# Substitutions in a nanobody against a Spo0A C-terminal domain protein

The target was a Lachnospiraceae protein containing the C-terminal domain of the sporulation initiation factor Spo0A. The site comprised a loop and the helices on either side of it.

Target sequence: MDEIHKLLWRIGLRPNYVGYHYLAYAIKLVTEDETYLFNVTKRLYPEIASHSGTKVKNVERAIRSLITNYWDQFGGSYLSHLFGCPIVTKPYTREFIAILANILKLNTYV

Starting nanobody (VHH, 124 residues): QVKLEESGGGSVQTGGSLRLTCAASGRTSSLRVMGWFRQAPGKEREFVSGIVWDSGRTGYADSVKGRFTISRDNAKNTVDLQMNSLKPEDTAIYYCAASRFSFFSNSPEFKTYWGQGTQVTVSS

Co-folded model of the target and the binder:
């Protein structure tokens, strides 16, 4: 969890938004089991919602809003640099989570 | 699987123009972005331009902004790169790329499909 929060702070995200903690937990789950990305609606979001004591649609909406605000504020330049690959457009929620999980994986192997 | 075929490369003098075309075939319905990379001798492959297949939104490397234009033709499954005001520094092998994601990646998990490349040479 510390490495996840360090990454989120590094890219400019802060814990004052509810979507922040959902995103942090999403990254944790995907890092532990990447198959969560194949079943976001039926596995990932319900697991986050259960863990957080909220509804599935609240989780999805909060993370999506966070990503939109991030992209409007920062764009993709720094995230592309950290990822090591060009990000052409605002990622879908699943893709944003996968990008961040991948950045952590690369740092672990360095 | 997705197959990409580039055409339109060649030699041109500084200040000239070339138009590259990439034709996609195979399982193209899942593609989200297409674009162009280039590799000069002794250098790493670098991003040039990308286009979102469905919306037509575009992205460019800083080094080519204002000189290169990417466009798509969904009916033909093609992407073009119009290269104007060419410089000797643009000399490279140009590769078409396609991805099912919003990004291009070398990871097997996020496989990028690559063309075989086409040479562009810009002389002084």
């Amino acid at each position: 969890m510390d490495e996840i929060h360090k990454l989120l702070w590094r890219i400019g995200l802060r814990p004052n938004y509810v979507g922040y903690h959902y995103l942090a937990y999403a990254i944790k789950l995907v890092t532990e089991d990447e198959t969560y990305l194949f079943n976001v609606t039926k596995r990932l979001y319900p697991e986050i919602a259960s863990h957080s004591g909220t509804k599935v649609k609240n989780v999805e909406r909060a993370i999506r809003s966070l990503i939109t605000n991030y992209w409007d504020q920062f764009g993709g330049s720094y995230l592309s640099h950290l990822f090591g690959c060009p990000i052409v457009t605002k990622p879908y929620t699943r893709e944003f989570i996968a990008i961040l999980a991948n950045i952590l994986k690369l740092n672990t192997y360095v | 699987q997705v197959k990409l075929e580039e055409s339109g490369g060649g030699s041109v003098q500084t200040g000239g123009s070339l138009r590259l075309t990439c034709a996609a075939s195979g399982r193209t319905s899942s593609l989200r972005v297409m674009g162009w990379f280039r590799q000069a001798p002794g250098k790493e492959r670098e991003f040039v331009s990308g286009i979102v297949w469905d919306s037509g939104r575009t992205g460019y490397a800083d080094s080519v902004k204002g000189r290169f234009t990417i466009s798509r033709d969904n009916a033909k499954n093609t992407v073009d790169l119009q290269m104007n005001s060419l410089k000797p520094e643009d000399t490279a092998i140009y590769y078409c790329a396609a991805s099912r994601f919003s990004f291009f990646s070398n990871s097997p998990e996020f496989k990028t499909y690559w063309g075989q490349g086409t040479q562009v040479t810009v002389s002084s």

Every structure and outcome described here was computed, and none was measured. Numbering is sequential along each chain and follows no antibody scheme.

In the starting model, the binder's third hypervariable loop, CDR3, made most of the contacts. Its Ser102 and Phe104 formed backbone hydrogen bonds with the target loop (Gly84 to Tyr92), while its Phe103 and Phe110 lay against the helices. Each round modified the running best, initially this design, and was compared with it.

## Round 1: R100T, F104G and S105A

The CDR3 substitutions R100T, F104G and S105A ranked far lower and were dropped. Binder Arg100 had only grazed target Glu95, but binder Phe104 had covered target Pro86 and Val88, and binder Ser105 had touched target Cys85. No reliable pose emerged. Glycine may have cost both packing and loop rigidity, though its effect was not isolated.

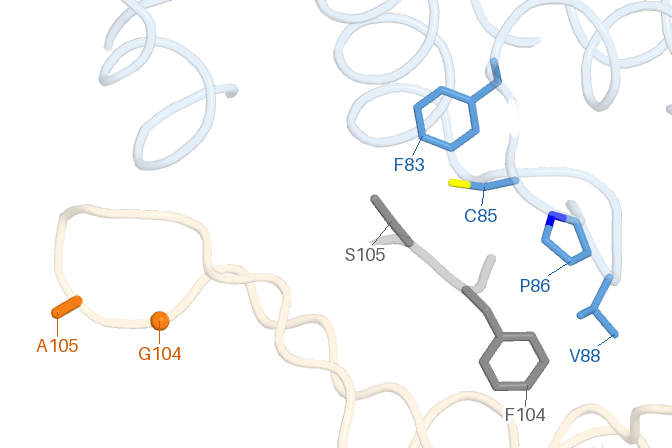
F104G and S105A laid onto the earlier pose, with old side chains gray, new ones orange, and target Phe83, Cys85, Pro86 and Val88 blue. Each close-up shows one of several predicted models, with close polar atoms joined by dashes; the discussion ignores those that don't recur across predictions.

## Round 2: F101Y, F103I and S105W

Combining F101Y, F103I and S105W in CDR3 gave a poorer predicted binder, which could not be placed with confidence. Binder Phe101 had made little contact, whereas binder Phe103 had nestled among target Phe83, Ile87 and Ile99. Isoleucine might have filled that hydrophobic patch less well, or tryptophan might have crowded target Cys85.

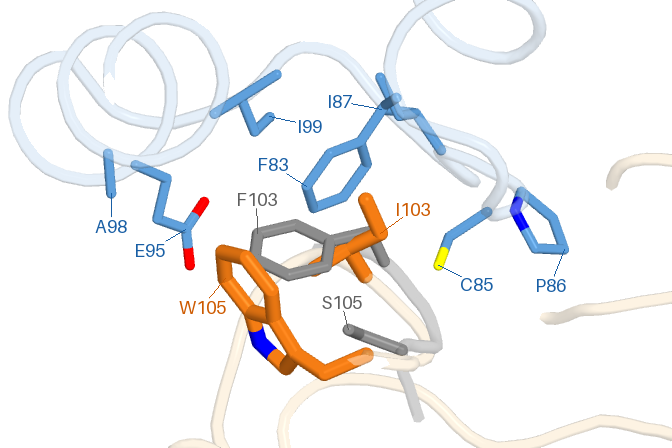
F103I and S105W laid onto the earlier pose, near target Phe83, Cys85, Ile87 and Ile99.

## Round 3: V52R, F104I and F110Y

The predicted effect of V52R, F104I and F110Y was negative. Binder Val52, in CDR2, had rested on target Thr89, and binder Phe110 on target Ala98 and Asn102. Both contacts received larger, more polar groups, while the ring over target Pro86 disappeared. Without a dependable pose, the cause remained open.

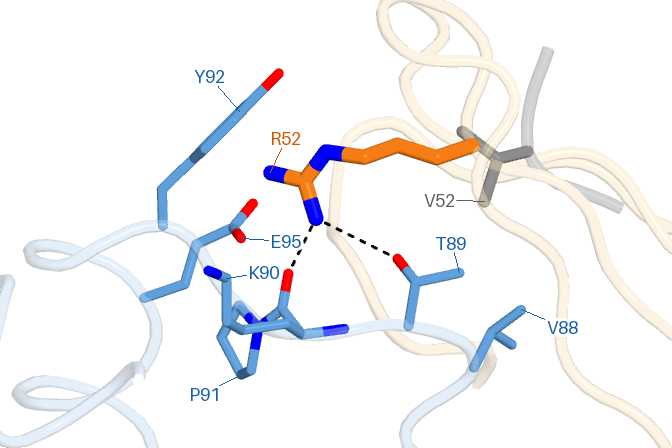
V52R beside target Val88, Thr89 and Lys90.

## Round 4: R32F, S102V and F110Q

With R32F, S102V and F110Q, the nanobody was expected to be a much weaker binder. Its Arg32, in CDR1, had lain against target Tyr92 and formed a salt bridge with target Glu95, which also accepted a hydrogen bond from the binder's Ser102 hydroxyl. The new pose was uncertain, but nonpolar replacements could supply neither bond, and the ring at binder position 110 was gone too. The starting design remained the running best.

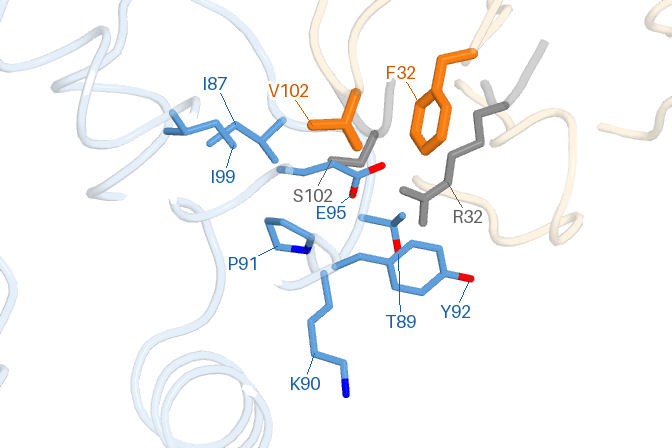
S102V and R32F near target Thr89, Tyr92 and Glu95.

## Round 5: R57G, S102N and S105K

R57G in CDR2, with S102N and S105K in CDR3, ranked higher and became the running best. Binder Asn102 kept the backbone bonds to target Val88 and Glu95, and added hydrogen bonds to the target backbone from Val88 to Lys90 and to the Thr89 side chain. An amide both donates and accepts such bonds, which suits an exposed loop.

Binder Lys105 lay along target Phe83 and Cys85 and bonded to the Phe83 backbone, while binder position 57 stayed peripheral. Together, these gains apparently outweighed some lost packing on target Pro86, Ile87 and Val88.

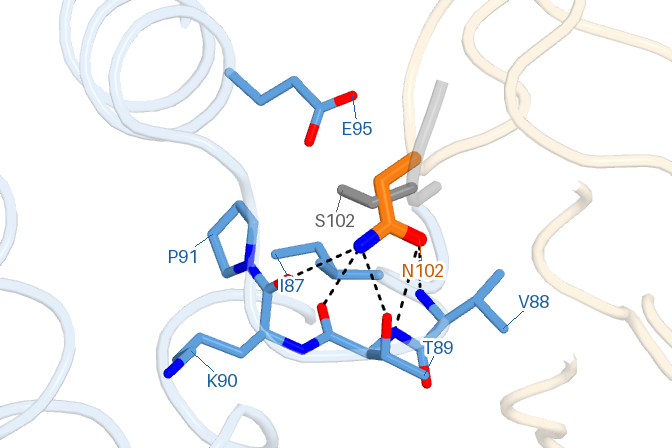
S102N with target Val88, Thr89, Lys90 and Glu95.

## Round 6: G57K, F104D and E109G

G57K, F104D and E109G were predicted to impair binding severely. Binder Glu109, in CDR3, had formed a salt bridge with target Lys105, despite lying near target Glu34. Glycine could not keep that bridge, and aspartate at binder position 104 would bring charge toward nonpolar target Pro86 and Val88. Both explanations are tentative, since no convincing pose was found.

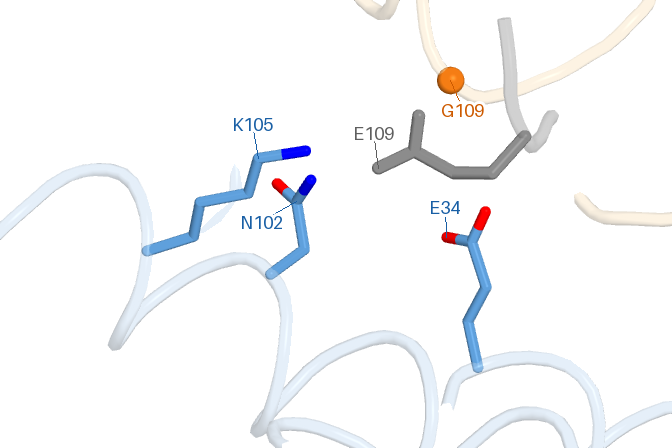
E109G laid onto the earlier pose, with target Glu34, Asn102 and Lys105.

## Round 7: D54Y and F101K

The pair D54Y and F101K ranked far lower. Binder Asp54, in CDR2, had hydrogen-bonded to target Tyr92, and binder Phe101 had leaned on target Arg94. The variant's placement was unresolved, but losing that bond or setting a lysine beside an arginine could each have been costly.

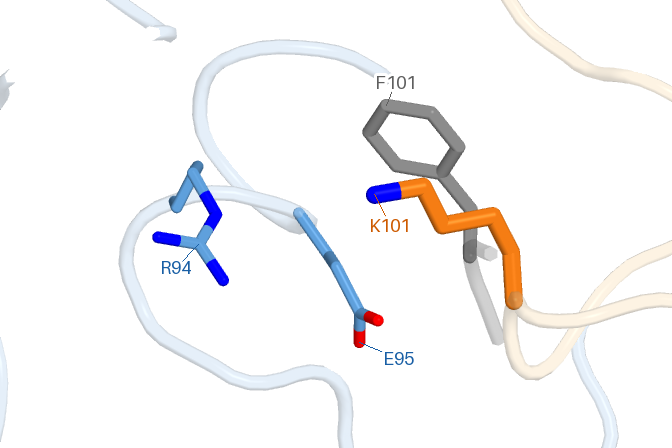
F101K beside target Arg94 and Glu95.

## Round 8: N102M, F103V and F110I

A much poorer predicted binder resulted from N102M, F103V and F110I, with no trustworthy pose. Methionine lacked the amide that had bonded to the target loop. Valine and isoleucine replaced two rings that had both contacted target Phe83, so polar and hydrophobic contacts probably suffered together.

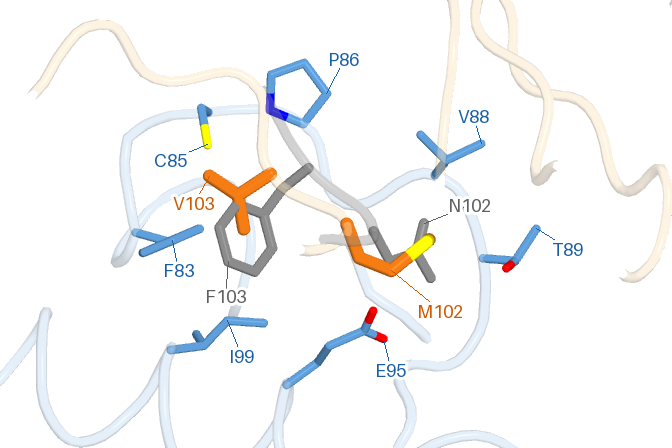
N102M and F103V laid onto the earlier pose, near target Phe83, Thr89, Glu95 and Ile99.

## Round 9: F101Y, N102S and K105S

F101Y, N102S and K105S had a strongly negative predicted effect. They added a hydroxyl to the ring beside target Arg94 and restored two starting serines. No pose was reliable, but the reversions presumably gave up the bonds to the target backbone gained in round 5.

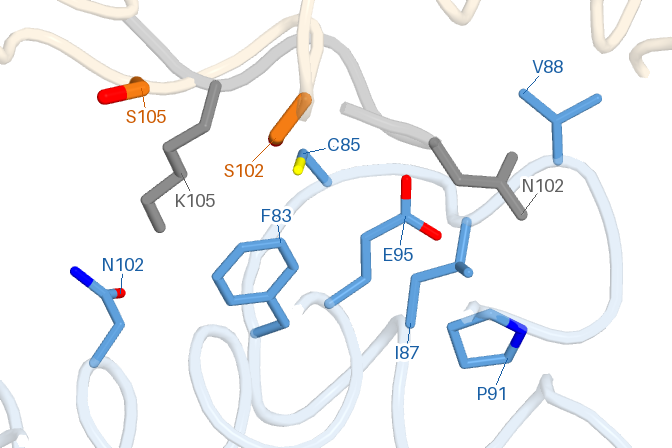
N102S and K105S laid onto the earlier pose, near target Phe83, Cys85, Val88 and Glu95.

## Round 10: G50R and G59A

The CDR2 substitutions G50R and G59A ranked lower. Both glycines had skimmed target Val88; binder Arg50 now packed against it, while binder Ala59 made no lasting contact. However, the binder's framework Phe47 left target Pro86, and its Asn102 lost bonds to the target backbone at Val88 and Lys90. The added bulk may have displaced neighboring contacts.

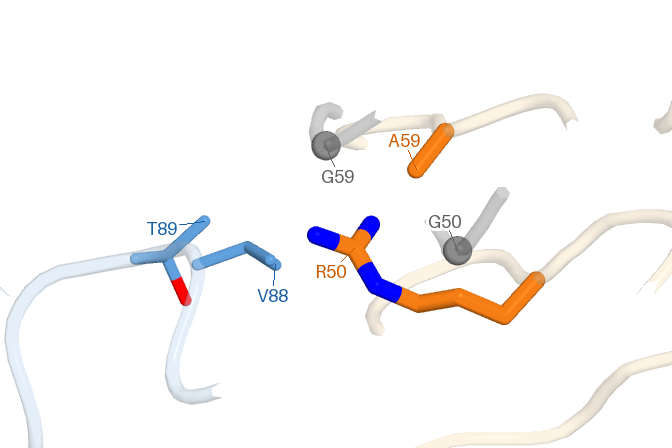
G50R and G59A near target Val88 and Thr89.

## Round 11: F103Y

F103Y alone was predicted to impair binding greatly. Binder Phe103 had sat against target Phe83, Cys85 and Ile99, and the tyrosine variant could not be positioned reliably. Only a hydroxyl had been added, suggesting that this hydrophobic patch offered it too little room or no hydrogen-bond partner. The round 5 design remained the running best.

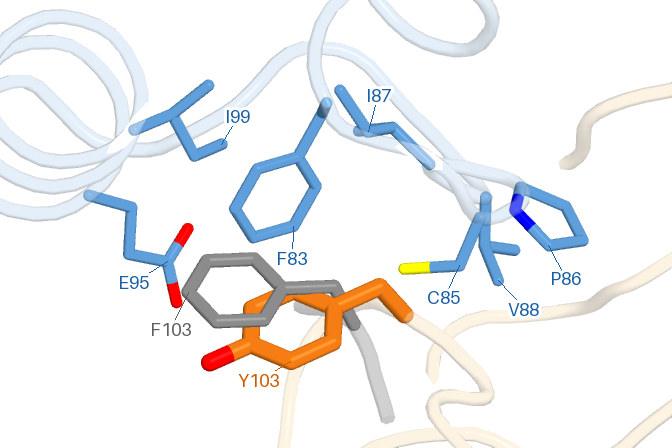
F103Y among target Phe83, Cys85 and Ile99.

## Round 12: F101Y, F104L and E109D

F101Y, F104L and E109D produced a better predicted binder, and all three were carried forward. Binder Tyr101 lay on target Glu95 and Ala98, where phenylalanine had instead met target Arg94. Binder Leu104 merely brushed target Cys85. The shorter binder Asp109 kept the salt bridge to target Lys105 and added a hydrogen bond to target Asn102, which binder Lys105 now also reached.

Meanwhile, binder Asn102 lost three hydrogen bonds to the target loop. Closer engagement of the helix may have compensated, but no single substitution could be credited.

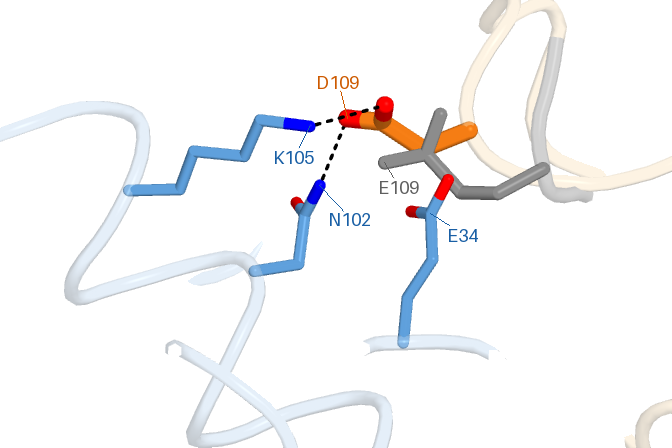
E109D with target Glu34, Asn102 and Lys105.

## Round 13: V33I

V33I, in CDR1, was predicted to improve binding and joined the running best. Binder Val33 no longer had a consistent target contact, whereas isoleucine, one carbon larger, just reached target Val88. It may have filled a small gap, although so light a contact explains little.

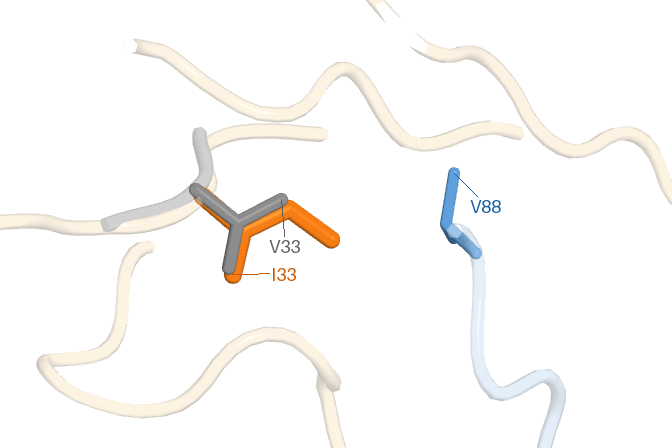
V33I beside target Val88.

## Round 14: I33L

I33L ranked lower, so isoleucine stayed. Binder Leu33 packed more fully on target Val88, and binder Asn102 regained a backbone bond to that residue, though binder Asp109 approached the like-charged target Glu34. These contacts did not clearly explain the result; the position of the side chain's branch may have mattered to the binder's own shape.

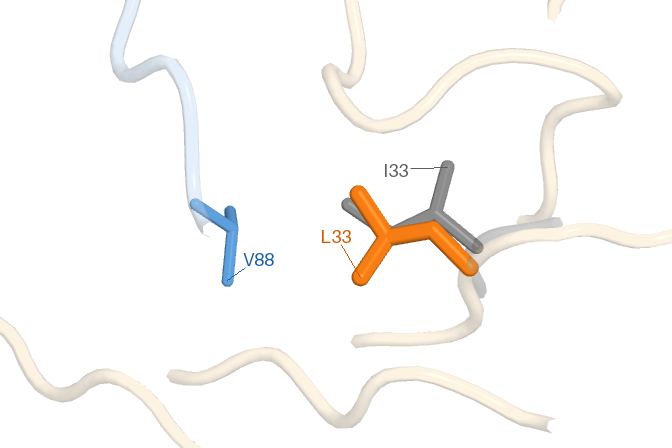
I33L beside target Val88.

## Round 15: V52A and Y101F

With V52A and Y101F, the design was expected to be a stronger binder and became the running best. Binder Ala52 gave up target Val88 but stayed on target Thr89, which gained a hydrogen bond from binder Ser55 and packing from binder Asn102. The smaller side chain may have let CDR2 settle closer. Binder Phe101 retained target Glu95 and Ala98, so the hydroxyl appeared dispensable.

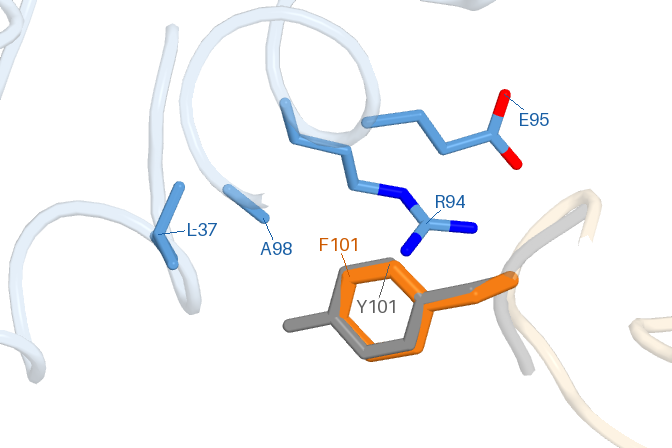
Y101F near target Leu37, Arg94, Glu95 and Ala98.

## Round 16: N102Q

The predicted effect of N102Q was large and negative. Binder Asn102 had fitted against target Thr89, Pro91 and Glu95, hydrogen-bonding with Thr89 and Glu95. Glutamine kept only the packing on Glu95, and bonds elsewhere to target Arg94 and Asn102 also disappeared. Because the amide was unchanged, the extra methylene probably spoiled the fit.

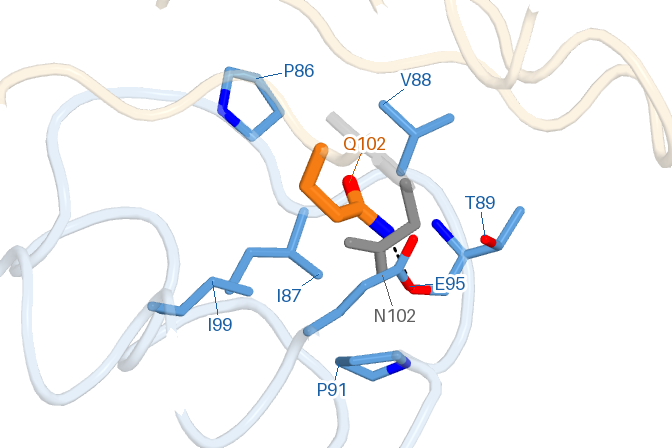
N102Q with target Thr89, Pro91 and Glu95.

## Round 17: S55G, G57N and K105E

S55G, G57N and K105E together ranked far lower. Binder Gly55 lost the bond to target Thr89, and binder Asn57 made only glancing contact. Binder Glu105 still touched target Phe83 but lost the bond to its backbone and the packing on target Cys85. Unlike lysine, a carboxylate cannot donate a hydrogen bond to a carbonyl, which may account for part of the decline.

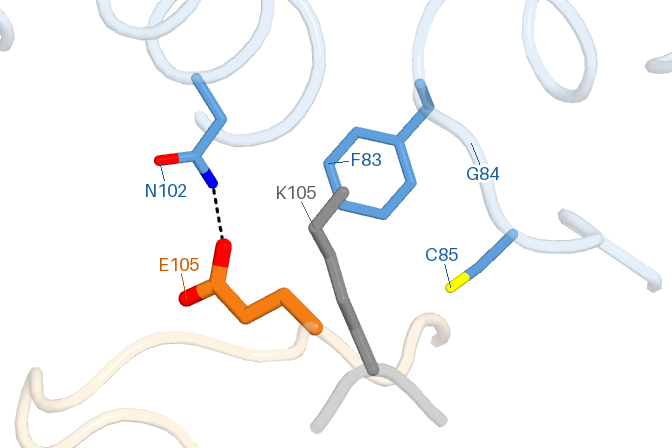
K105E near target Phe83, Gly84, Cys85 and Asn102.

## Round 18: G57A, F101V and L104P

G57A, F101V and L104P gave a far poorer predicted binder, which adopted a different pose. Binder Val101 lost the ring's contacts with target Glu95 and Ala98, binder Pro104 now met that alanine, and binder Ala57 stayed marginal. Removing the ring while constraining the backbone with proline may have reshaped CDR3.

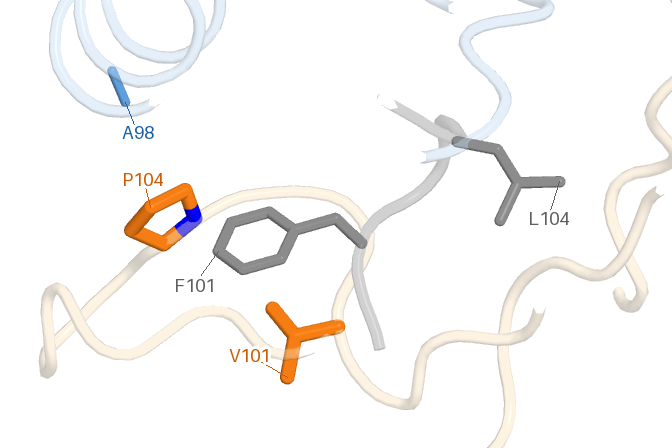
F101V and L104P near target Ala98, with the old binder laid onto the new pose.

## Round 19: R100E

R100E, in CDR3, left the ranking essentially unchanged and was not kept. Binder position 100 bonded to target Arg94 through its backbone both before and after, which probably explains why it tolerated charge reversal. Binder Arg32 no longer lay close to target Arg94, but easing that repulsion brought no evident gain.

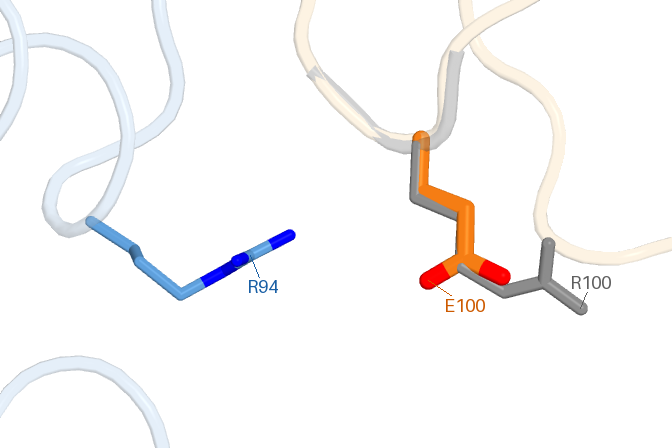
R100E beside target Arg94.

## The resulting design

The overall best came from round 15 and ranked far higher than the start, with a confidently predicted interface. It carried V33I, V52A, R57G, S102N, F104L, S105K and E109D.

Final sequence: QVKLEESGGGSVQTGGSLRLTCAASGRTSSLRIMGWFRQAPGKEREFVSGIAWDSGGTGYADSVKGRFTISRDNAKNTVDLQMNSLKPEDTAIYYCAASRFNFLKNSPDFKTYWGQGTQVTVSS

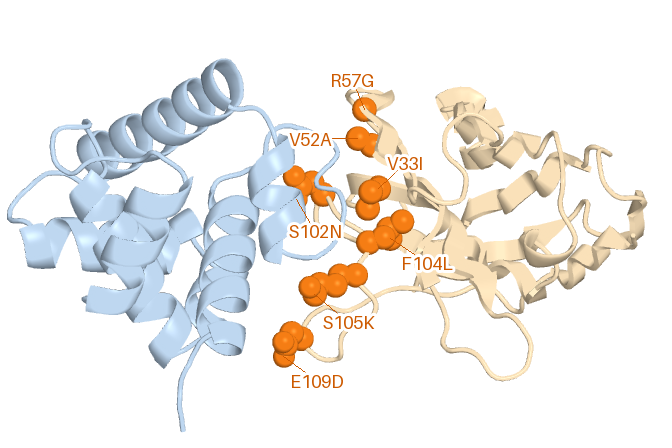
The whole final complex, with the target pale blue, the binder pale orange and side chains that differ from the start as orange spheres.

## What this target wants from a binder

The predictions favored a CDR3 that combined aromatic packing with closely fitted polar groups. The clearest preferences were binder Phe103, against target Phe83, Cys85 and Ile99, and binder Asn102, between target Thr89 and Glu95. Even their close relatives, tyrosine and glutamine, were strongly disfavored.

Grouped substitutions gave less direct support for rings at binder positions 101 and 110 along the helix, a lysine at binder position 105 reaching the target Phe83 backbone, and an aspartate at binder position 109 facing target Asn102 and Lys105. Outside CDR3, the favored model paired binder Arg32 with target Glu95, binder Ile33 with target Val88, binder Phe47 with target Pro86, and the small binder Ala52 and Ser55 with target Thr89.

The predictions argued against leucine at binder position 33. More tentatively, they disfavored arginine at binder positions 50 and 52, and glycine, aspartate or proline at 104. Added contacts did not always raise the ranking, so each is best weighed against what it displaces.